Changing a minibinder against a bacterial transporter

The surface covered by this binder was a long helical face of a transporter from Alphaproteobacteria, with aromatic and aliphatic side chains set among charged ones. The binder, a 94-residue helical protein, lay along it using its first two helices. Binding was never measured, and all structures and outcomes here are computed predictions.

Target, possibly a single domain of the protein: MPQRLAHRSAADADLLSGKVVRERQIARLQADLAARASEARRIEAEVLPAAERTVALVREGFNRGGFSYLDVIEAQKVLIDARSRRLDALKAYHTHRAQLARLTGRHAALIPASETVR

Starting binder: DSEEFEALEEVLEDIEDLLDDIFKSLKSGDAKPDLEDLLEILDVLEDILESAPKKKGGGGDSDDDKKFKKLFKMWSKEIKAWVEVIEEAVDKAA

Here is the predicted structure of the unmutated complex.
């Protein structure tokens, strides 16, 4: 009797530990998703428009002789760097979203409703 | 001008790296094609080419001028080829 109860308690603890590990993985992916999405939105909303305005101003000044060719090149480099950073954030976002879908969509359907612990 | 040539080469390398990342993303299917980014990169290259050393009626061709023209021709051709491939792929996906 006591030995059977001890074995069932150990099995219940192992199942709970597995749920906790998976829940931590999901929480980390959700946080990473939010961070990557926030980064991409910030670059799109703030960094890219500022870089585009700078390119436009430098282009205008270059045509009037107020800026150098180097100024044009450097303004465009800032714009390209911002686009690269946005793409990197989006790629990471989609990767984490796919990982999250795997952990949440399929495993939830496989957990039997009959697993109840008293 | 050595400083301008170095800055140009650095920007063109950054453009190549960005294009390679975009193309890999399209092939892997991790993201929908973003043709707007490619067209904007082509606009960047055209702006660099249009601003290149013909703003003055100047002296003859220098070695730096010839290097710029070669780099501009090579990358412009490469980018246009990539845009055509991606436009066709987007049209087929629609």
């Amino acid at each position: 009797m006591p030995q059977r109860l001890a074995h069932r308690s150990a099995a219940d603890a192992d199942l709970l530990s597995g749920k906790v590990v998976r829940e931590r993985q999901i929480a980390r992916l959700q946080a990473d998703l939010a961070a990557r999405a926030s980064e991409a939105r910030r670059i799109e909303a703030e960094v890219l428009p500022a870089a585009e305005r700078t390119v436009a101003l430098v282009r205008e000044g270059f045509n009037r002789g107020g800026f150098s060719y180097l100024d044009v090149i450097e303004a465009q480099k800032v714009l390209i760097d911002a686009r690269s950073r946005r793409l990197d954030a989006l790629k990471a976002y989609h990767t984490h979203r796919a990982q999250l879908a795997r952990l949440t969509g399929r495993h939830a359907a496989l957990i039997p409703a009959s697993e109840t612990v008293r | 001008d050595s400083e301008e040539f170095e800055a140009l080469e650095e920007v063109l390398e950054d453009i190549e790296d960005l294009l390679d990342d975009i193309f890999k993303s399209l092939k892997s299917g991790d993201a929908k094609p973003d043709l707007e980014d490619l067209l904007e990169i082509l606009d960047v290259l055209e702006d660099i080419l249009e601003s290149a050393p013909k703003k003055k009626g100047g002296g003859g061709d220098s070695d730096d001028d010839k290097k710029f023209k070669k780099l501009f021709k090579m990358w412009s051709k490469e980018i246009k080829a990539w845009v055509e491939v991606i436009e066709e792929a987007v049209d087929k996906a629609a």

Each mutant was made from, and compared with, the best design so far, called the incumbent. All changes were in the binder.

1. Against the target, S25->D + D30->W made for a far worse predicted binder. Binder S25 in helix 1 had only grazed target K91, as loop residue D30 had target H94. The mutant could not be placed reliably on the target, so no new contacts explained the loss.

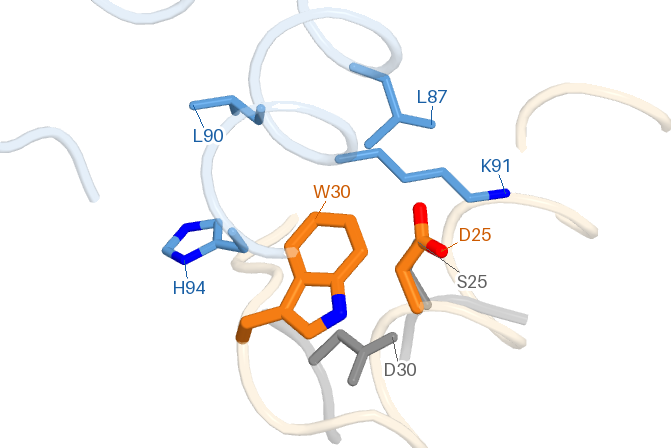
S25->D and D30->W near target L87, L90, K91 and H94, with old side chains gray, new ones orange and target residues blue. The close-ups each come from a single predicted structure, whose polar contacts are dashed; the text goes by what most predictions agree on, which may be fewer bonds.

2. Introduced into the incumbent, D34->E + A52->L produced a large loss in predicted binding. In the binder's loops, D34 had brushed target R86 and A52 had rested against target Y69. No dependable complex emerged. Leucine may have crowded the tyrosine, though the longer acid could also have contributed.

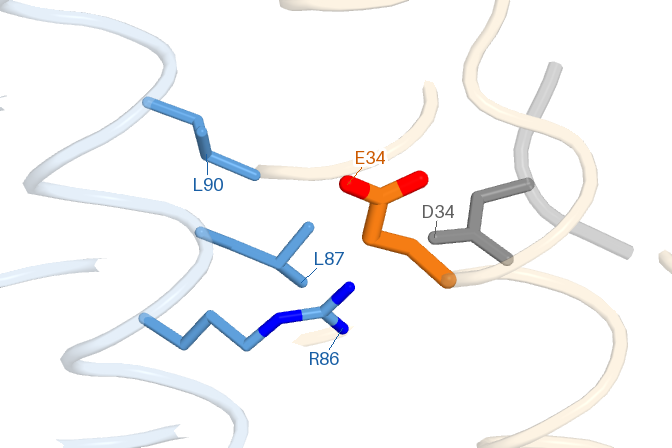
D34->E beside target R86, L87 and L90.

3. Next came A52->V + F72->H, modelled as a far looser binder than the incumbent. Binder A52 had packed against target Y69, which F72 in helix 3 scarcely reached. Placement was again uncertain. Both enlargements of A52 had now fared badly, suggesting limited room, although neither was tested alone.

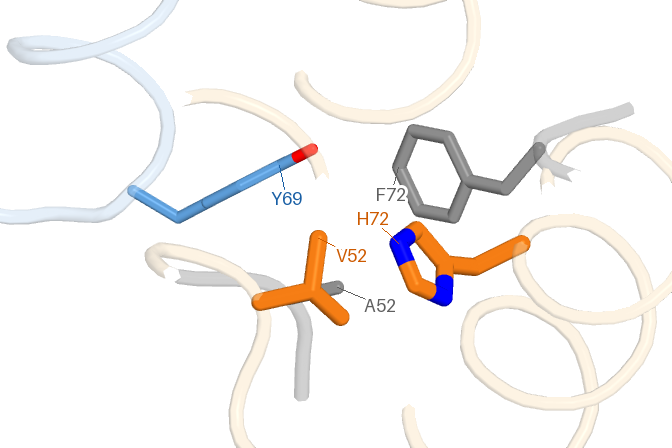
A52->V and F72->H around target Y69.

4. Predicted affinity after D14->A + K32->D improved. Binder D14 in helix 1 had formed a salt bridge with target K77 but sat close to target D81, a like charge. Alanine packed against K77 instead, and relief of repulsion plausibly outweighed the lost bridge. Loop position 32 had no lasting target contact before or after, while binder E3 stopped packing against target L70. Both changes were carried forward.

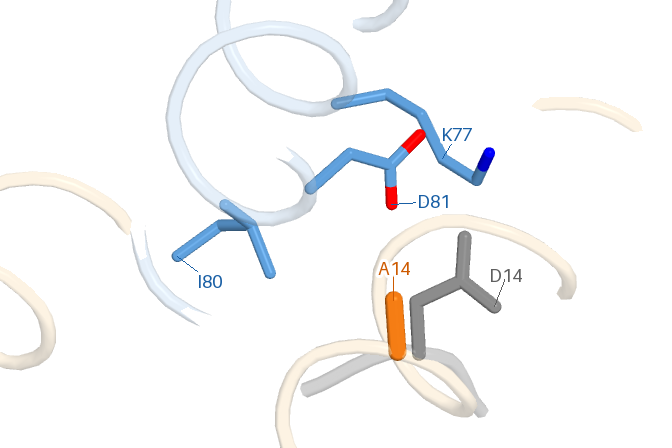
D14->A facing target K77, I80 and D81.

5. D47->F + S51->N made for a better predicted binder. In helix 2, binder D47 had paired with target R59 and hydrogen-bonded to target Q76. Phenylalanine gave up those bonds to nestle among target R59, F62, Y69, V72, I73 and Q76, probably burying more of this largely nonpolar patch. Binder N51 retained serine's contacts with target F62 and Y69. Elsewhere, binder E4 and A52 left Y69, while binder A31 settled onto target L90 and K91, and binder P33 onto target L87. The pair joined the incumbent.

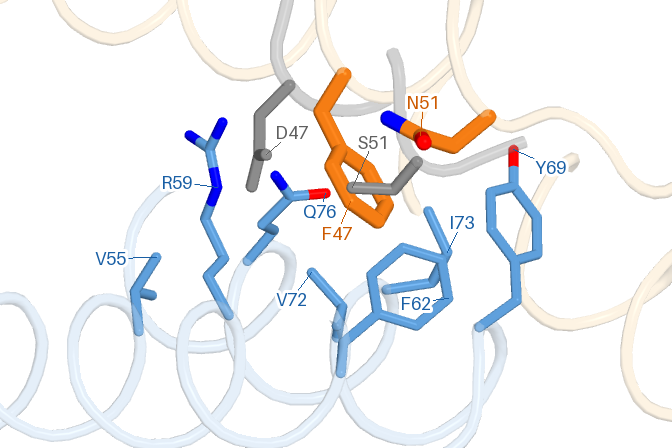
D47->F and S51->N among target R59, F62, Y69, V72, I73 and Q76.

6. In the new incumbent, V44->S + N51->M produced a loss in computed binding. Serine in helix 2 replaced valine's packing against target Q76 with a hydrogen bond, and methionine kept target F62 but lost Y69. Binder F47 also parted from both aromatic residues, so the new bond may have been poor compensation for disturbed packing.

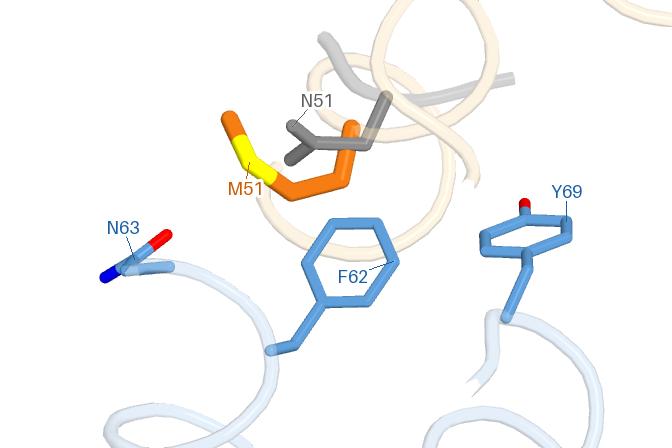
N51->M near target F62, N63 and Y69.

7. With A31->L + E40->D, the binder was predicted to be about as tight as the incumbent. The loop leucine kept target L90 and exchanged target K91 for H94. In helix 2, aspartate preserved glutamate's salt bridge to target R83 and its packing against target L79. Binder L18 lost target I80 and binder P33 lost target L87, at no evident net cost. Neither change was kept.

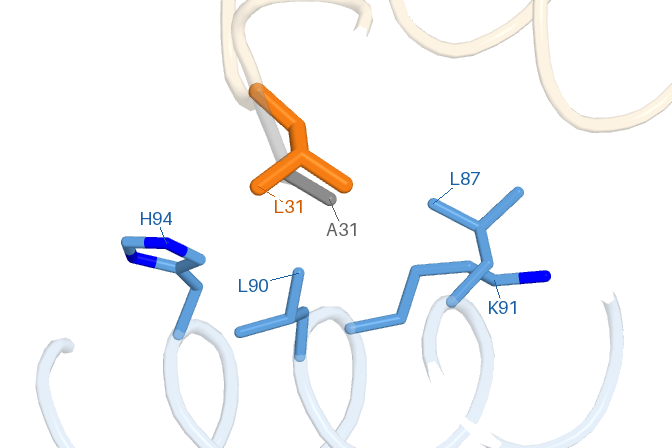
A31->L beside target L87, L90, K91 and H94.

8. Expected affinity after E10->F + D37->R fell sharply. Binder E10 in helix 1 had only skimmed target K77, whereas D37 in helix 2 had formed a salt bridge with target R83. The mutant had no trustworthy bound arrangement. Setting arginine against arginine was a likely cause, but the phenylalanine could not be excluded.

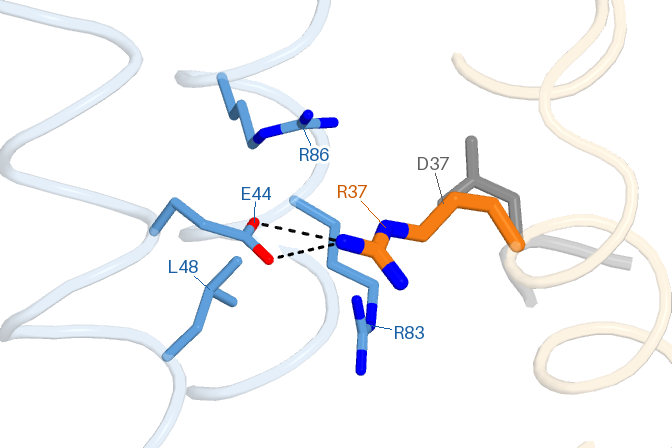
D37->R near target E44, L48, R83 and R86.

9. Against the target, D30->H + E40->W gave a worse modelled binder. Histidine turned a glancing loop contact into packing against target H94. Tryptophan lay against target L79, I80 and R83, removing a like charge near target E52 but also the bridge to R83. Binder D21 lost its bridge to target K91, and binder A31 left target L90 and K91. The added bulk apparently did not repay these losses.

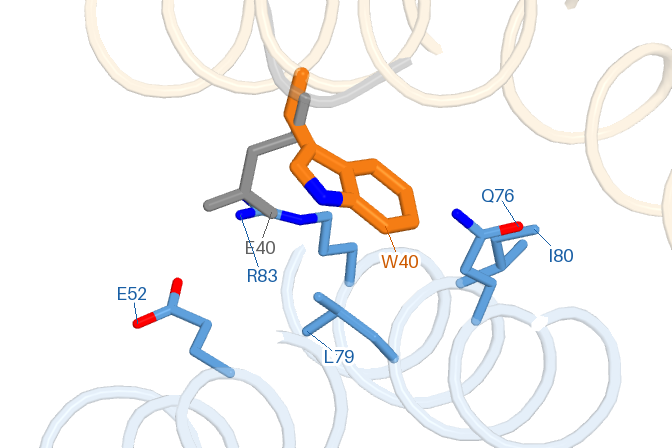
E40->W among target E52, L79, I80 and R83.

10. Introducing E3->R + L18->S produced a loss in predicted binding. Binder position 3 stayed at the fringe of target L70. Further along helix 1, L18 had packed against target I80, R83 and S84, whereas serine hardly reached I80 and S84. Losing the leucine's nonpolar bulk seemed the likelier explanation.

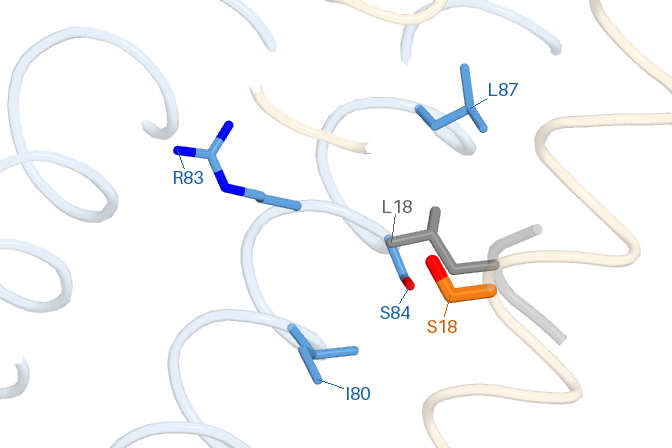
L18->S opposite target I80, R83, S84 and L87.

11. The mutant D21->S + V44->Y was computed to bind far more loosely than the incumbent. Serine in helix 1 removed a like charge near target D88, along with the salt bridge to target K91. Tyrosine extended valine's contact with target Q76 to L79 and I80, yet binder A14 and A31 lost their packing. A large ring may have wedged the surfaces apart, a reminder to look beyond the changed residue.

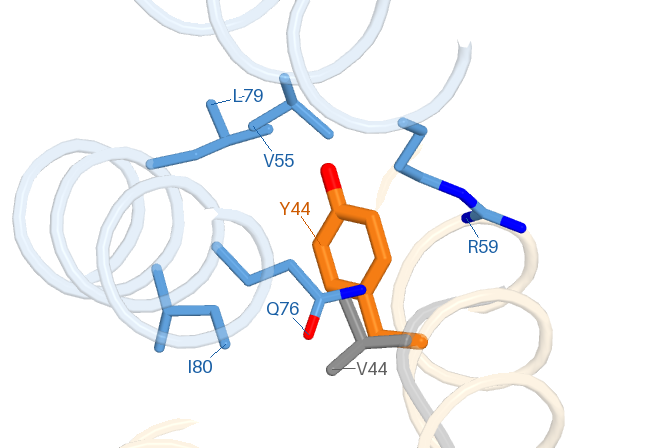
V44->Y near target Q76, L79 and I80.

12. Modelled affinity after D21->R + F47->L was greatly reduced. Arginine traded the bridge to target K91 for one to target D88 and packed against target S84. Leucine, however, retained only target V72 from the patch that phenylalanine had covered, and binder A14, A31 and P33 also lost contacts. This fitted an important role for the ring, without isolating it.

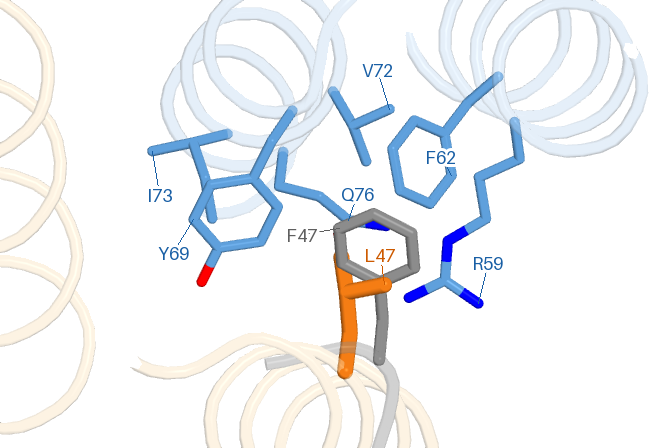
F47->L amid target R59, F62, Y69, V72, I73 and Q76.

13. D43->T + N51->A made for a worse binder in the prediction. Binder D43 in helix 2 had bridged to target R59, while threonine found no steady partner. Alanine still packed against target F62 and Y69. Binder E36 also lost its bridge to target R83, so weaker charge pairing was a plausible cause.

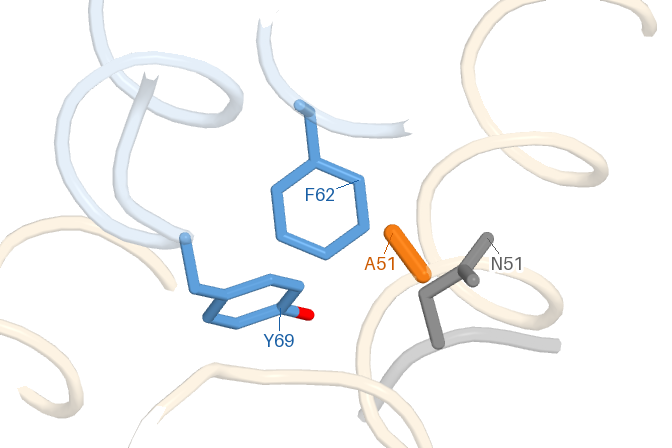
N51->A beside target F62 and Y69.

14. Placed in the incumbent, L8->S + A14->V produced a large loss in expected binding. In helix 1, binder L8 had rested on target I73 and binder A14 on target K77. The mutant's position on the target was unresolved. Serine may have removed a hydrophobic anchor, while valine, bulkier and less suited to helices than alanine, may have fitted poorly.

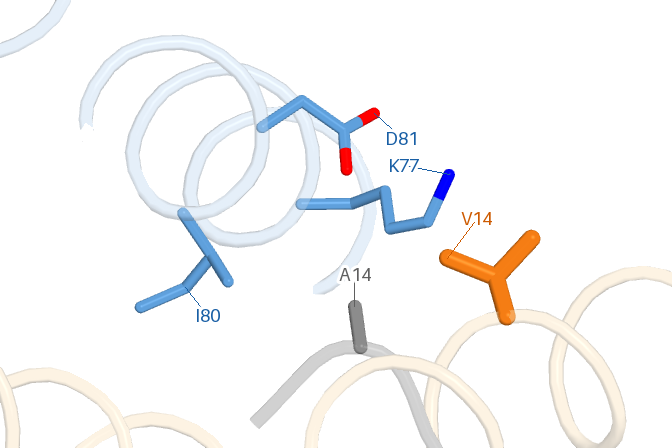
A14->V, laid onto the incumbent's pose, near target K77, I80 and D81.

15. Next was I22->E + P33->M, predicted to be a far looser binder. Glutamate in helix 1 packed against target L87, which isoleucine had merely brushed, and methionine kept proline's contact with that residue. Nearby, binder L18 lost target I80 and gained L87, and binder D32 replaced A31 on target L90. A charge against leucine, or a loop deprived of proline's rigidity, could have been costly.

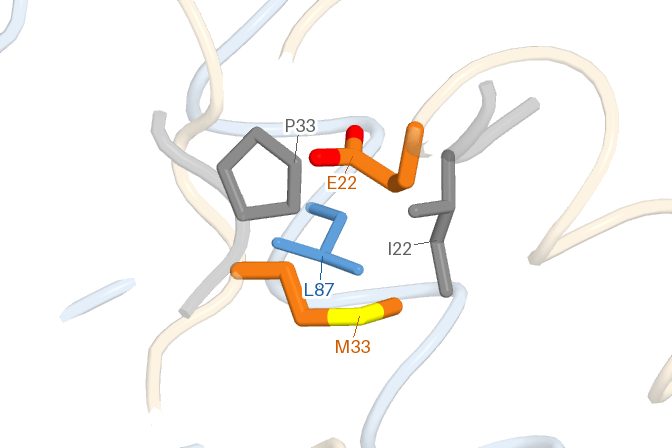
I22->E and P33->M around target L87.

16. Predicted affinity after E10->R + I22->V was essentially unchanged. Binder positions 10 and 22 remained marginal to target K77 and L87, respectively. Binder D21 gained packing, while binder L18 and A31 lost some. Tolerance of a charge reversal at position 10 hinted that D37->R had mattered more in mutant 8. The incumbent stayed.

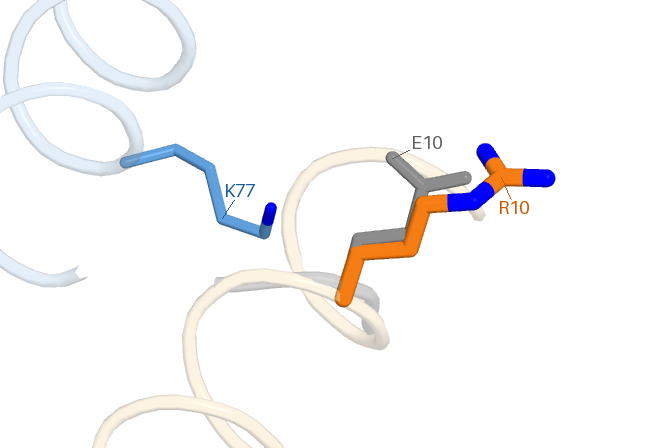
E10->R near target K77.

17. Against the target, E3->K + E40->D left modelled binding about the same. Lysine, like glutamate, only grazed target L70. Aspartate again held target L79 and R83 and stayed near target E52, while binder L18 lost target I80. That position 3 accepted a positive charge pointed toward L18->S as the trouble in mutant 10. Neither change was adopted.

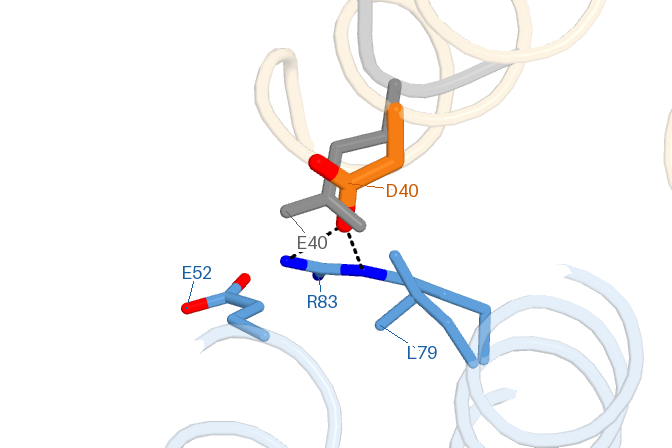
E40->D beside target E52, L79 and R83.

The best design overall was mutant 5, carrying D14->A + K32->D + D47->F + S51->N. It was predicted to bind far better than the start, with a confidently modelled interface.

Final binder: DSEEFEALEEVLEAIEDLLDDIFKSLKSGDADPDLEDLLEILDVLEFILENAPKKKGGGGDSDDDKKFKKLFKMWSKEIKAWVEVIEEAVDKAA

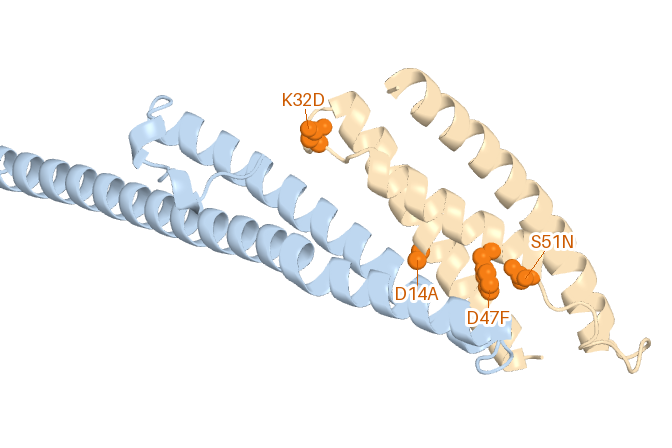
The final complex, with the target pale blue, the binder pale orange and side chains that differ from the start as orange spheres.

For this target, the predictions favored an aromatic ring at binder position 47, within the patch around target F62, Y69, V72 and I73. They also favored leucines at binder positions 8 and 18, over target I73 and I80, and a small, uncharged residue at position 14, near target K77 and D81. The best design kept a compact valine at 44, asparagine at 51 and proline at 33. Because all changes came in pairs, these preferences remained inferences.

Around that packing, the predictions favored acids facing the target's basic residues: binder D37 and either acid at position 40 toward target R83, binder D43 toward target R59, and binder D21 toward target K91. Binder positions 3 and 10 tolerated charge reversal. The choices to avoid in the binder appeared to be removing those salt bridges, replacing hydrophobic contacts with serine, placing an acid at 22, and adding bulk at 44 or 52.